# Side-chain swaps in a minibinder against SarT

The target is the HTH-type transcriptional regulator SarT from Staphylococcus aureus.

Target sequence: MNDLKSKSNIKLMKRVLTTYELRKYLKKYFCLTLDNYLVLAYLDVFKNDEGKYFMRDIISYIGIDQSRIVKSVKELSKKGYLNKCRDPHDSRNVIIVVSVKQHNYIKNLLSEININET

Starting binder: SLRERLMMMMAPLRKRLEKLMKEDSEQQERRAQESPEERRRNARRAERERERRDREAAPIQAMIQALRRRVAAL

The predicted pose of the binder on its target:
């Protein structure tokens, strides 16, 4: 077996295992899925003054199945982290709305997640 | 372990904050549907409801922060 291929596989395997540990940690202590975390992180990283985000931009940036992002946004909306509305110029477009209070809560939550990551 | 117990104690507190945030979000949605006259008429009630939620949230946020400081000190 090629030693370089084996070392690359071990490195990649450890990265994948780290992601599964994060998933367990998020579920146990925060009641969040990994997909929930990715959406919340996007909203913090790409924070803007309007607090409005196109669903399509979130889907495009994260790059996982659209249905998973849509489901995660719905879950987060039910928890109160964000609101949804239709784009008044094109009702097929979903807009995510995050108030200042919601953004501050998201920021604090993500900070807590980062402090305790293994 | 103590770390795990402290972190588990924060979970129900966060759920209480999430409930308050959901109520705030629902109020914002209702007020967005109000006419200008309705908005003026309801302004005092809306402010009282927001103030009540903030008063409820403050001790919960303080408890979470205290638990976070204990975890950080381990």
């Amino acid at each position: 077996m090629n030693d370089l291929k084996s070392k690359s596989n071990i490195k990649l395997m450890k990265r994948v295992l780290t992601t599964y540990e994060l998933r367990k940690y998020l579920k146990k202590y925060f009641c969040l899925t990994l997909d929930n975390y990715l959406v919340l992180a996007y909203l913090d990283v790409f924070k803007n003054d309007e607090g409005k985000y196109f669903m399509r931009d979130i889907i495009s940036y994260i790059g996982i199945d659209q249905s998973r992002i849509v489901k995660s946004v719905k879950e987060l909306s039910k928890k109160g982290y964000l609101n949804k509305c239709r784009d008044p110029h094109d009702s097929r477009n979903v807009i995510i709305v995050v108030s200042v209070k919601q953004h501050n809560y998201i920021k604090n939550l993500l900070s807590e997640i980062n402090i305790n990551e293994t | 372990s103590l770390r795990e117990r402290l972190m588990m104690m924060m979970a129900p507190l966060r759920k209480r904050l999430e409930k308050l945030m959901k109520e705030d979000s629902e109020q914002q949605e209702r007020r967005a549907q109000e006419s200008p006259e309705e908005r003026r008429r309801n302004a005092r009630r809306a402010e009282r409801e927001r103030e009540r939620r903030d008063r409820e949230a403050a001790p919960i946020q303080a408890m979470i922060q205290a638990l976070r400081r204990r975890v950080a000190a381990l």

All structures and binding changes here are a model's predictions, not measurements.

## E4->M + M8->E + R14->F

In the starting binder, the first parent, E4 forms a salt bridge with target K28, and M8 rests against target K28 and Y29. Further along helix 1, R14 hydrogen-bonds to the target's Y29 backbone, lies against its F30 and pairs with its E112. Set against the parent, this mutant is a weaker predicted binder.

F14 finds target Y105 and L109, but the salt bridges and backbone bond disappear. The added nonpolar contact probably cannot repay those losses.

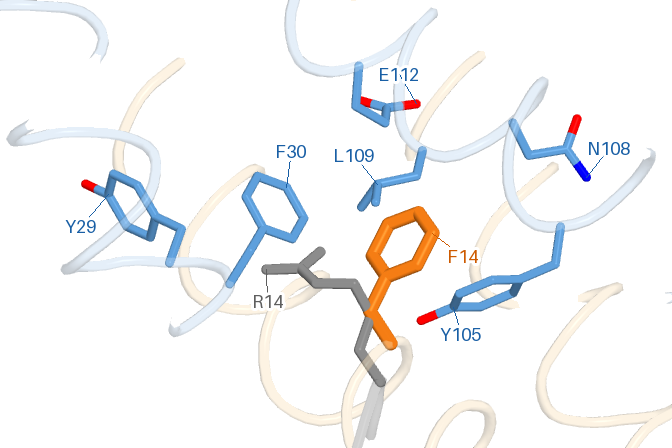
R14->F among target Y29, F30, Y105, L109 and E112, with the old side chain gray, the new one orange and target residues blue. In every panel, a dashed line is a polar contact in that particular model; only those that persist from model to model count as bonds in the text.

## E4->A + K15->W + D54->H

Binder E4 and D54 pair with target K28 and K101 respectively, while K15 grazes target C31. The combination is a predicted loss for binding.

Neither W15 nor H54 holds a contact, and both salt bridges go, as does the one from binder D24 to target K101. Leaving these lysines without acidic partners is the likely cost.

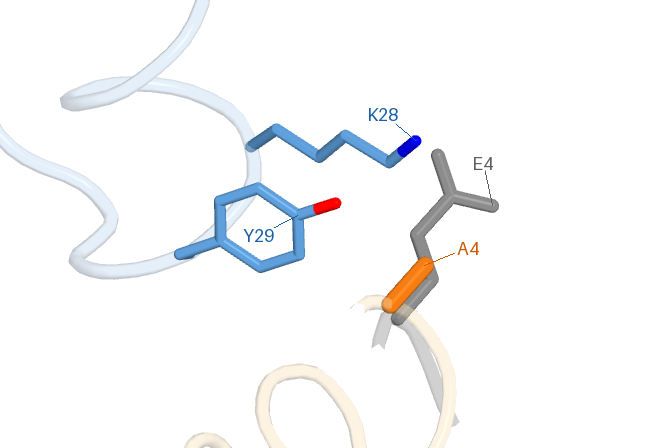
E4->A beside target K28 and Y29.

## M7->Y + L17->Y + E18->Q

Binder M7 nestles among target Y25, Y29 and N116, L17 meets target Y105, and E18 contacts target K79 and Y81. Under these swaps, predicted affinity moves downward.

Y7 adds hydrogen bonds to target Y25 and N116, but binder R14 loses its bond to the target backbone and M21 leaves target Y81. The bulkier rings may displace helix 1.

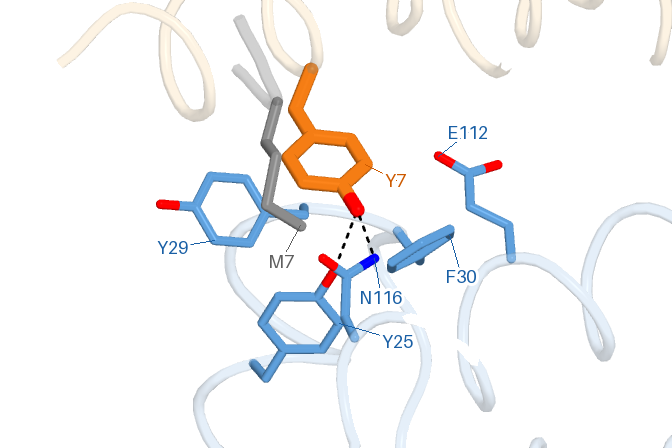
M7->Y among target Y25, Y29, F30, E112 and N116.

## E4->D + S25->A + E29->D

Binder E4 pairs with target K28. Far along the same helix, S25 hydrogen-bonds to target N83, which E29 only brushes. The mutant is a stronger predicted binder and becomes the parent.

D4 keeps the salt bridge and adds a hydrogen bond to target Y29. Target N83 now makes a backbone hydrogen bond with A25 and also bonds to D29, while binder E18 gains a salt bridge to target K79. Shorter side chains may seat the helix better, though no swap is tested alone.

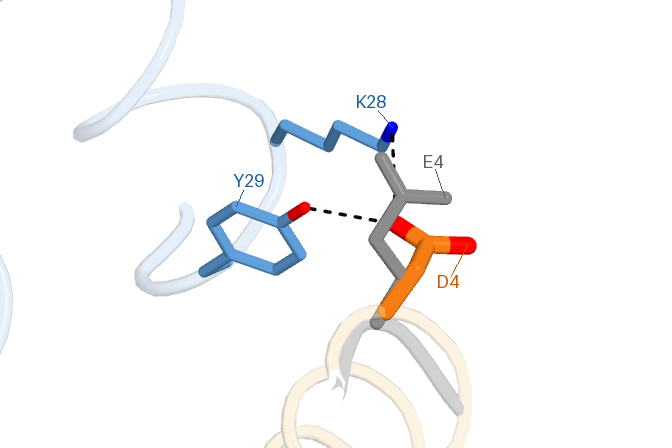
E4->D beside target K28 and Y29.

## E18->Q + Q28->R + V71->A

Binder E18 pairs with target K79 and bonds to target Y81. Q28 skims target N83, V97 and S99, and V71 skims target N116. In the predictions, this set is probably a loss for binding, so the parent stays.

R28 bonds to target N83 and S99, but neutral Q18 cannot form a salt bridge, and binder D4 loses its own. The lost charge pairs may outweigh the new bonds.

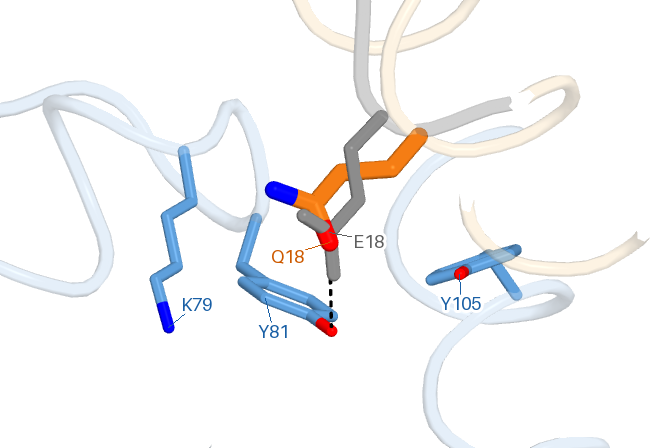
E18->Q near target K79, Y81 and Y105.

## K22->R + A25->S + Q61->E

Binder K22 lightly touches target K78 through G80, A25 has its backbone bond with target N83, and Q61 grazes target Y105. With these swaps, modelled affinity falls.

R22 reaches target K78 and S25 bonds to target N83, but binder D29 loses its hydrogen bond, and E18 and D24 their salt bridges. A small shift of the helix could account for these scattered losses.

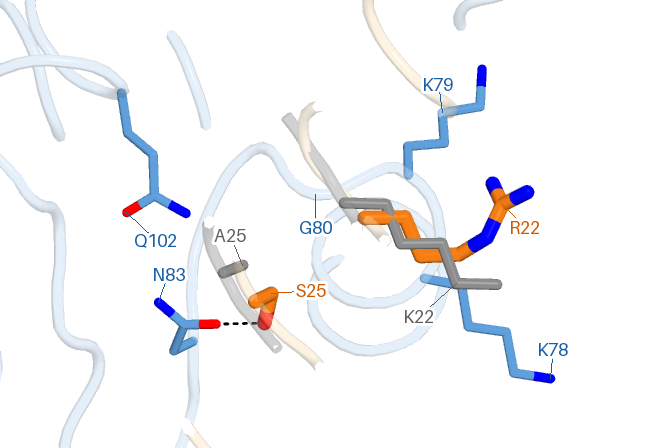
K22->R + A25->S near target K78, K79, G80 and N83.

## A25->S + Q28->E + D29->E

Binder A25 and D29 both bond with target N83, with Q28 loosely alongside. This mutant is expected to bind more weakly than the parent.

S25 bonds to target N83 and Q102, but neither glutamate finds a steady partner. Since D4 remains, the result suggests that A25 or D29 contributes to the earlier gain, although Q28->E clouds the comparison.

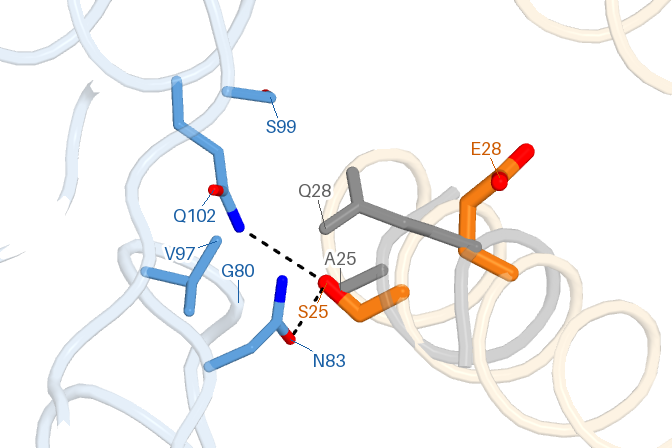
A25->S + Q28->E near target N83, V97, S99 and Q102.

## M7->L + D29->Y + Q61->M

Binder M7 sits against target Y25, Y29, F30 and N116, D29 bonds to target N83, and Q61 brushes target Y105. Together the swaps are a computed loss for binding.

L7 misses target Y25 and F30, and binder positions 25 and 29 both lose their bonds with target N83. Branched leucine seems to lack methionine's reach into the aromatic patch.

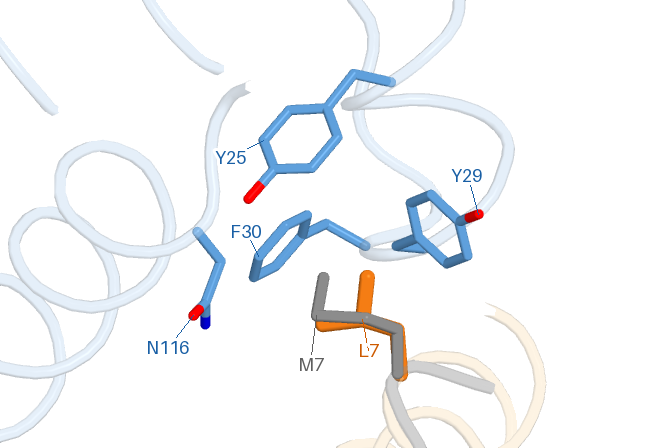
M7->L among target Y25, Y29, F30 and N116.

## M7->V + R14->L + M21->F

Binder M7 and R14 share the patch around target Y29 and F30, R14 also pairs with target E112, and M21 covers target G80, Y81 and Y105. Under these swaps, predicted affinity drops sharply.

The model cannot place this mutant reliably, so its contacts are unknown. Plausibly valine is too short, leucine lacks the needed polar group, or phenylalanine fits poorly.

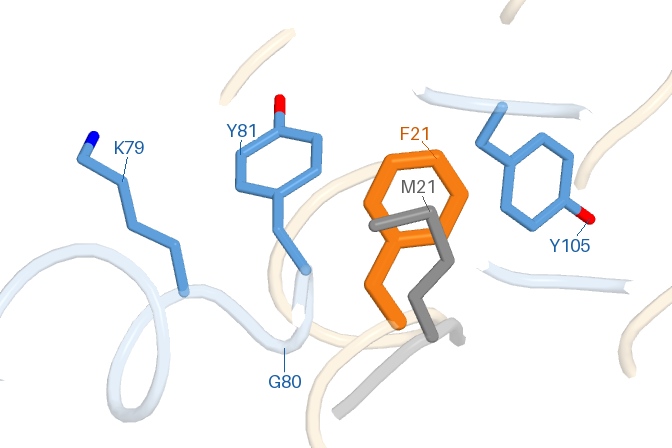
M21->F with target K79, G80, Y81 and Y105.

## R3->N + D4->L + M7->F

Binder R3 bonds to target N116, D4 engages target K28 and Y29, and M7 fills the aromatic patch. Against the parent, the mutant is a far weaker predicted binder.

N3 and L4 lose the polar links, F7 retains only target F30 and N116, and binder M8 loses its packing. The start of helix 1 appears to loosen.

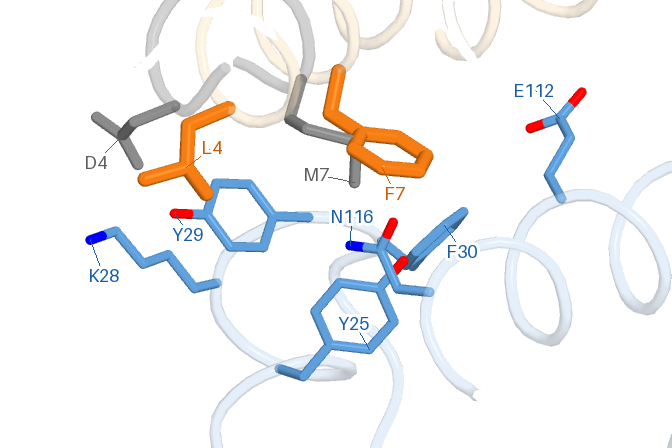
M7->F + D4->L near target Y25, K28, Y29, F30 and N116.

## D4->W + M21->V + K22->D

Binder D4 pairs with target K28, M21 lies over target G80, Y81 and Y105, and K22 skirts target K78 and K79. This set is a large predicted loss for binding.

No dependable bound arrangement emerges. Possible causes are the missing acid at position 4 and the short reach of valine, which, like aspartate, also favors helices less than the residue it replaces.

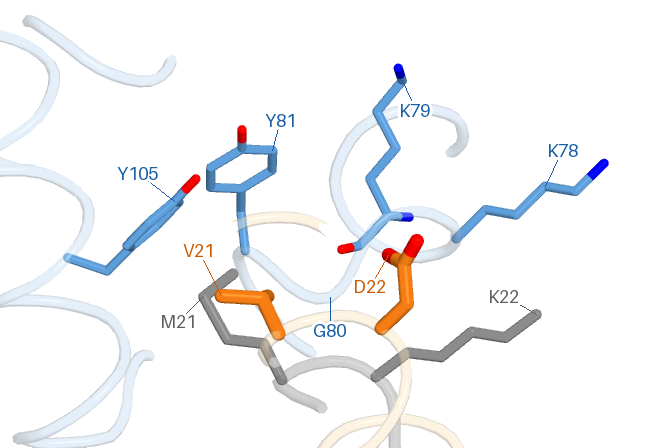
M21->V + K22->D with target K78, K79, G80, Y81 and Y105.

## R50->E + E51->A + I64->M

On binder helix 2, R50 and E51 have no lasting target contact, and I64 just reaches target E112. Under these swaps, predicted affinity moves upward, and the mutant becomes the parent.

The new residues touch the target no more than the old, so their own contacts do not explain the gain. Elsewhere, binder R14 meets target L109, R68 pairs with target E112 and V71 meets target I115, perhaps because the helices settle differently.

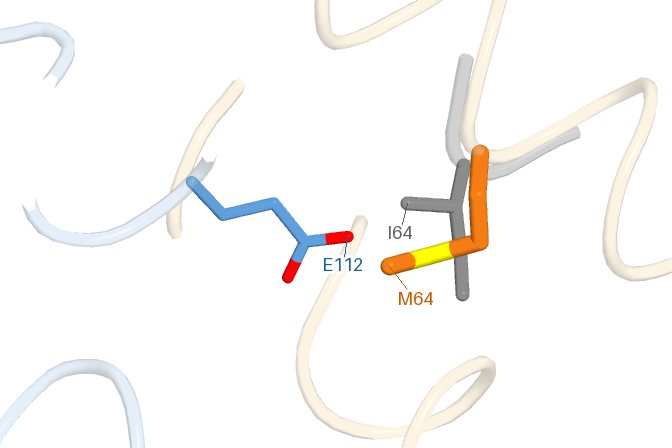
I64->M beside target E112.

## D4->E + R68->A + V71->A

Binder D4 engages target K28 and Y29, R68 pairs with target E112, and V71 leans on target I115. The mutant is a stronger modelled binder than the parent and replaces it.

E4 keeps its salt bridge. A68 gives up the charge pair but still touches target E112 and gains a backbone hydrogen bond with target N116. Binder M7, M10 and Q61 add packing, while E18 leaves target Y81. Smaller side chains may let helix 2 approach more closely.

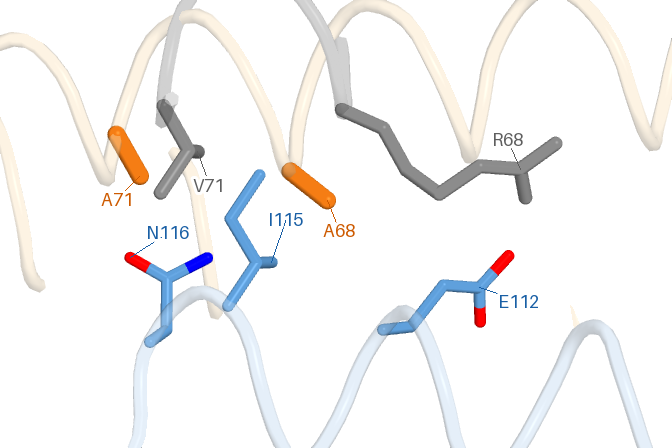
R68->A + V71->A near target E112, I115 and N116.

## Q28->E + D29->Q + Q33->N

Binder Q28 hovers near target S99 and Q102, D29 bonds to target N83, and Q33 has no steady partner. The swaps are a slight predicted loss for binding.

Q29 still touches target N83, but neither it nor binder A25 hydrogen-bonds there. Extra packing by binder E4 and D24 may soften the cost.

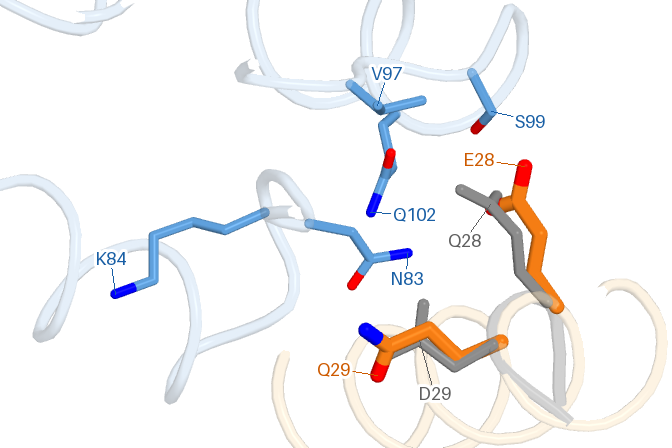
Q28->E + D29->Q near target N83, V97, S99 and Q102.

## M8->Y + Q65->Y + A72->S

Binder M8 rests on target Y29, Q65 grazes target N108 and E112, and A72 contacts target I115 and N116. With these swaps, computed affinity declines.

Y8 adds contact with target K28, Y65 stays peripheral and S72 keeps alanine's contacts, so there is no clear local cause. The cost may be indirect, as binder R14 leaves target L109 and Q61 leaves target Y105.

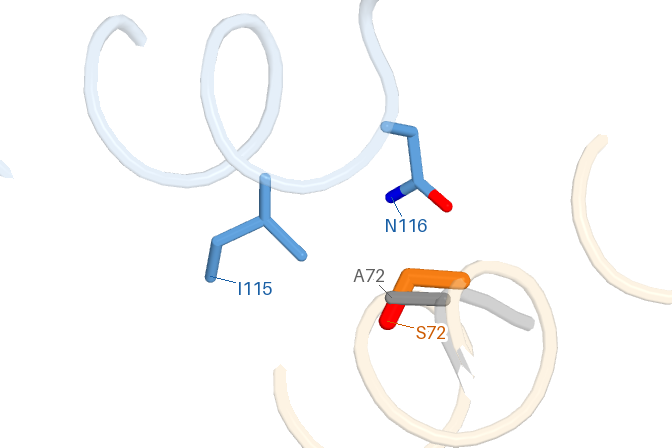
A72->S beside target I115 and N116.

## M10->R + R45->Q + Q61->L

Binder M10 lies against target E112 and Q61 against target Y105, while R45 makes no stable contact. The mutant is predicted to be an equivalent binder, and the parent is kept.

L61 preserves the packing. R10 forms a salt bridge with target E112 as binder R14 loses its own, which looks like an even trade.

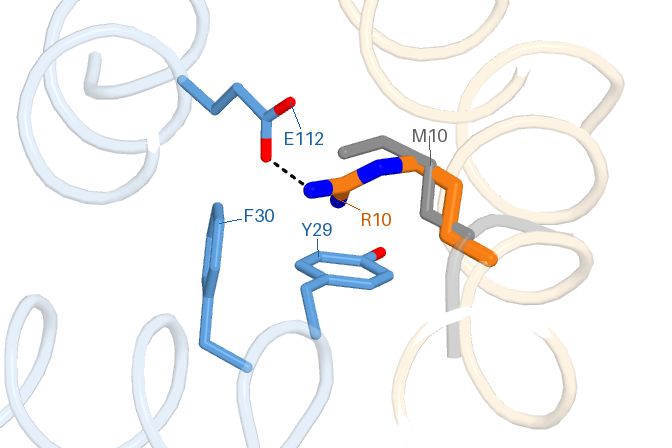
M10->R near target Y29, F30 and E112.

## M7->I + R14->N + E18->M

Binder M7 occupies the aromatic patch, R14 spans target Y29, F30, L109 and E112, and E18 touches target K79. The combination is a large modelled loss for binding.

The placement is too uncertain to read contacts from. Asparagine lacks arginine's length and charge, a plausible cause, but the other swaps may contribute.

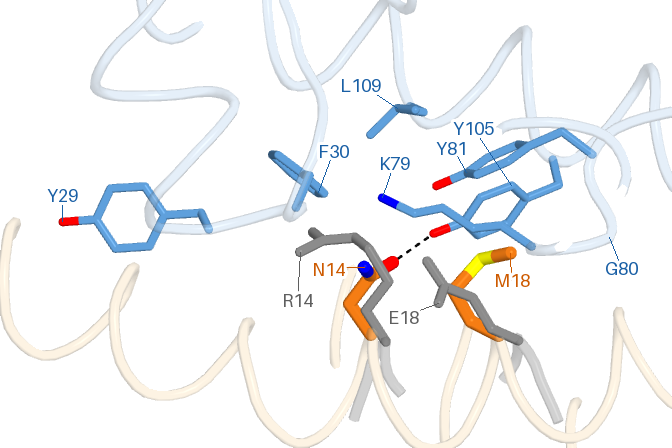
R14->N + E18->M with target Y29, F30, K79, Y81 and L109.

## A68->K + A71->V + A72->Q

Binder A68 and A72 sit against target E112 and I115 respectively, and both make backbone bonds with target N116, which A71 brushes. Under these swaps, predicted affinity is essentially unchanged, and the parent stays.

All three new residues touch target I115, and K68 bonds to target S111. These gains seem to offset losing the backbone bonds and the salt bridge from binder E4.

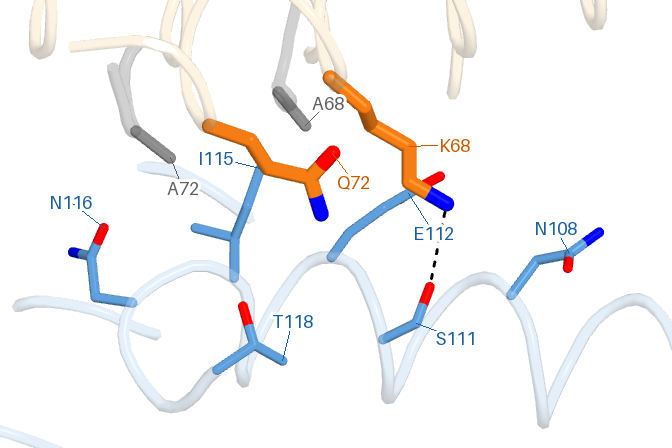
A68->K + A72->Q near target S111, E112, I115 and N116.

## S25->A + E29->D + R50->E + E51->A + I64->M + R68->A + V71->A

These net swaps define the best design, with position 4 back at glutamate. It is predicted to bind far better than the start, through a confidently modelled interface.

Final binder: SLRERLMMMMAPLRKRLEKLMKEDAEQQDRRAQESPEERRRNARRAEREEARRDREAAPIQAMMQALARRAAAL

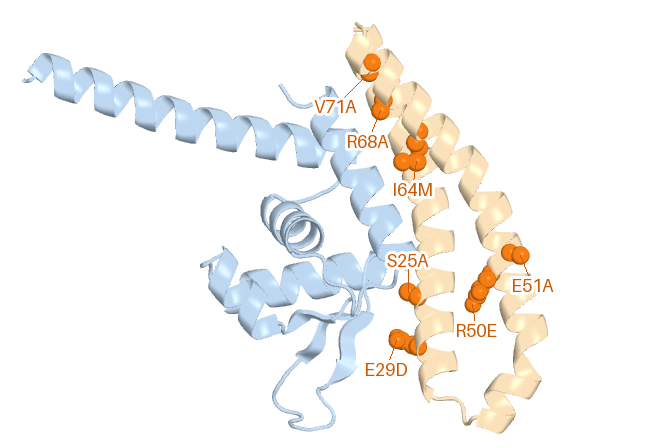
The final complex, with the target pale blue, the binder pale orange and side chains that differ from the start as orange spheres.

## What SarT wants from a binder

The predictions favor an interface carried by binder helix 1. They prefer flexible methionines at position 7, against target Y25, Y29 and F30, and at 21, against target G80, Y81 and Y105. Between them, arginine at 14 links the target's Y29 backbone to its E112. Every mutant replacing any of these fares worse, and every large loss involves at least one, although always alongside other swaps.

Around this core, the favored binders place acids at 4 for target K28, where either length serves, and at 24 and 54 for target K101. Alanine at 25 with aspartate at 29 suits target N83. On helix 2, alanines at 68, 71 and 72 fit near target I115 and N116, though a larger set does about as well.

The predictions argue against branched or aromatic replacements for binder M7 and M21, against removing the charges at 4 and 14, and against lengthening D29. New contacts seldom improve predicted binding when they come at the expense of these anchors.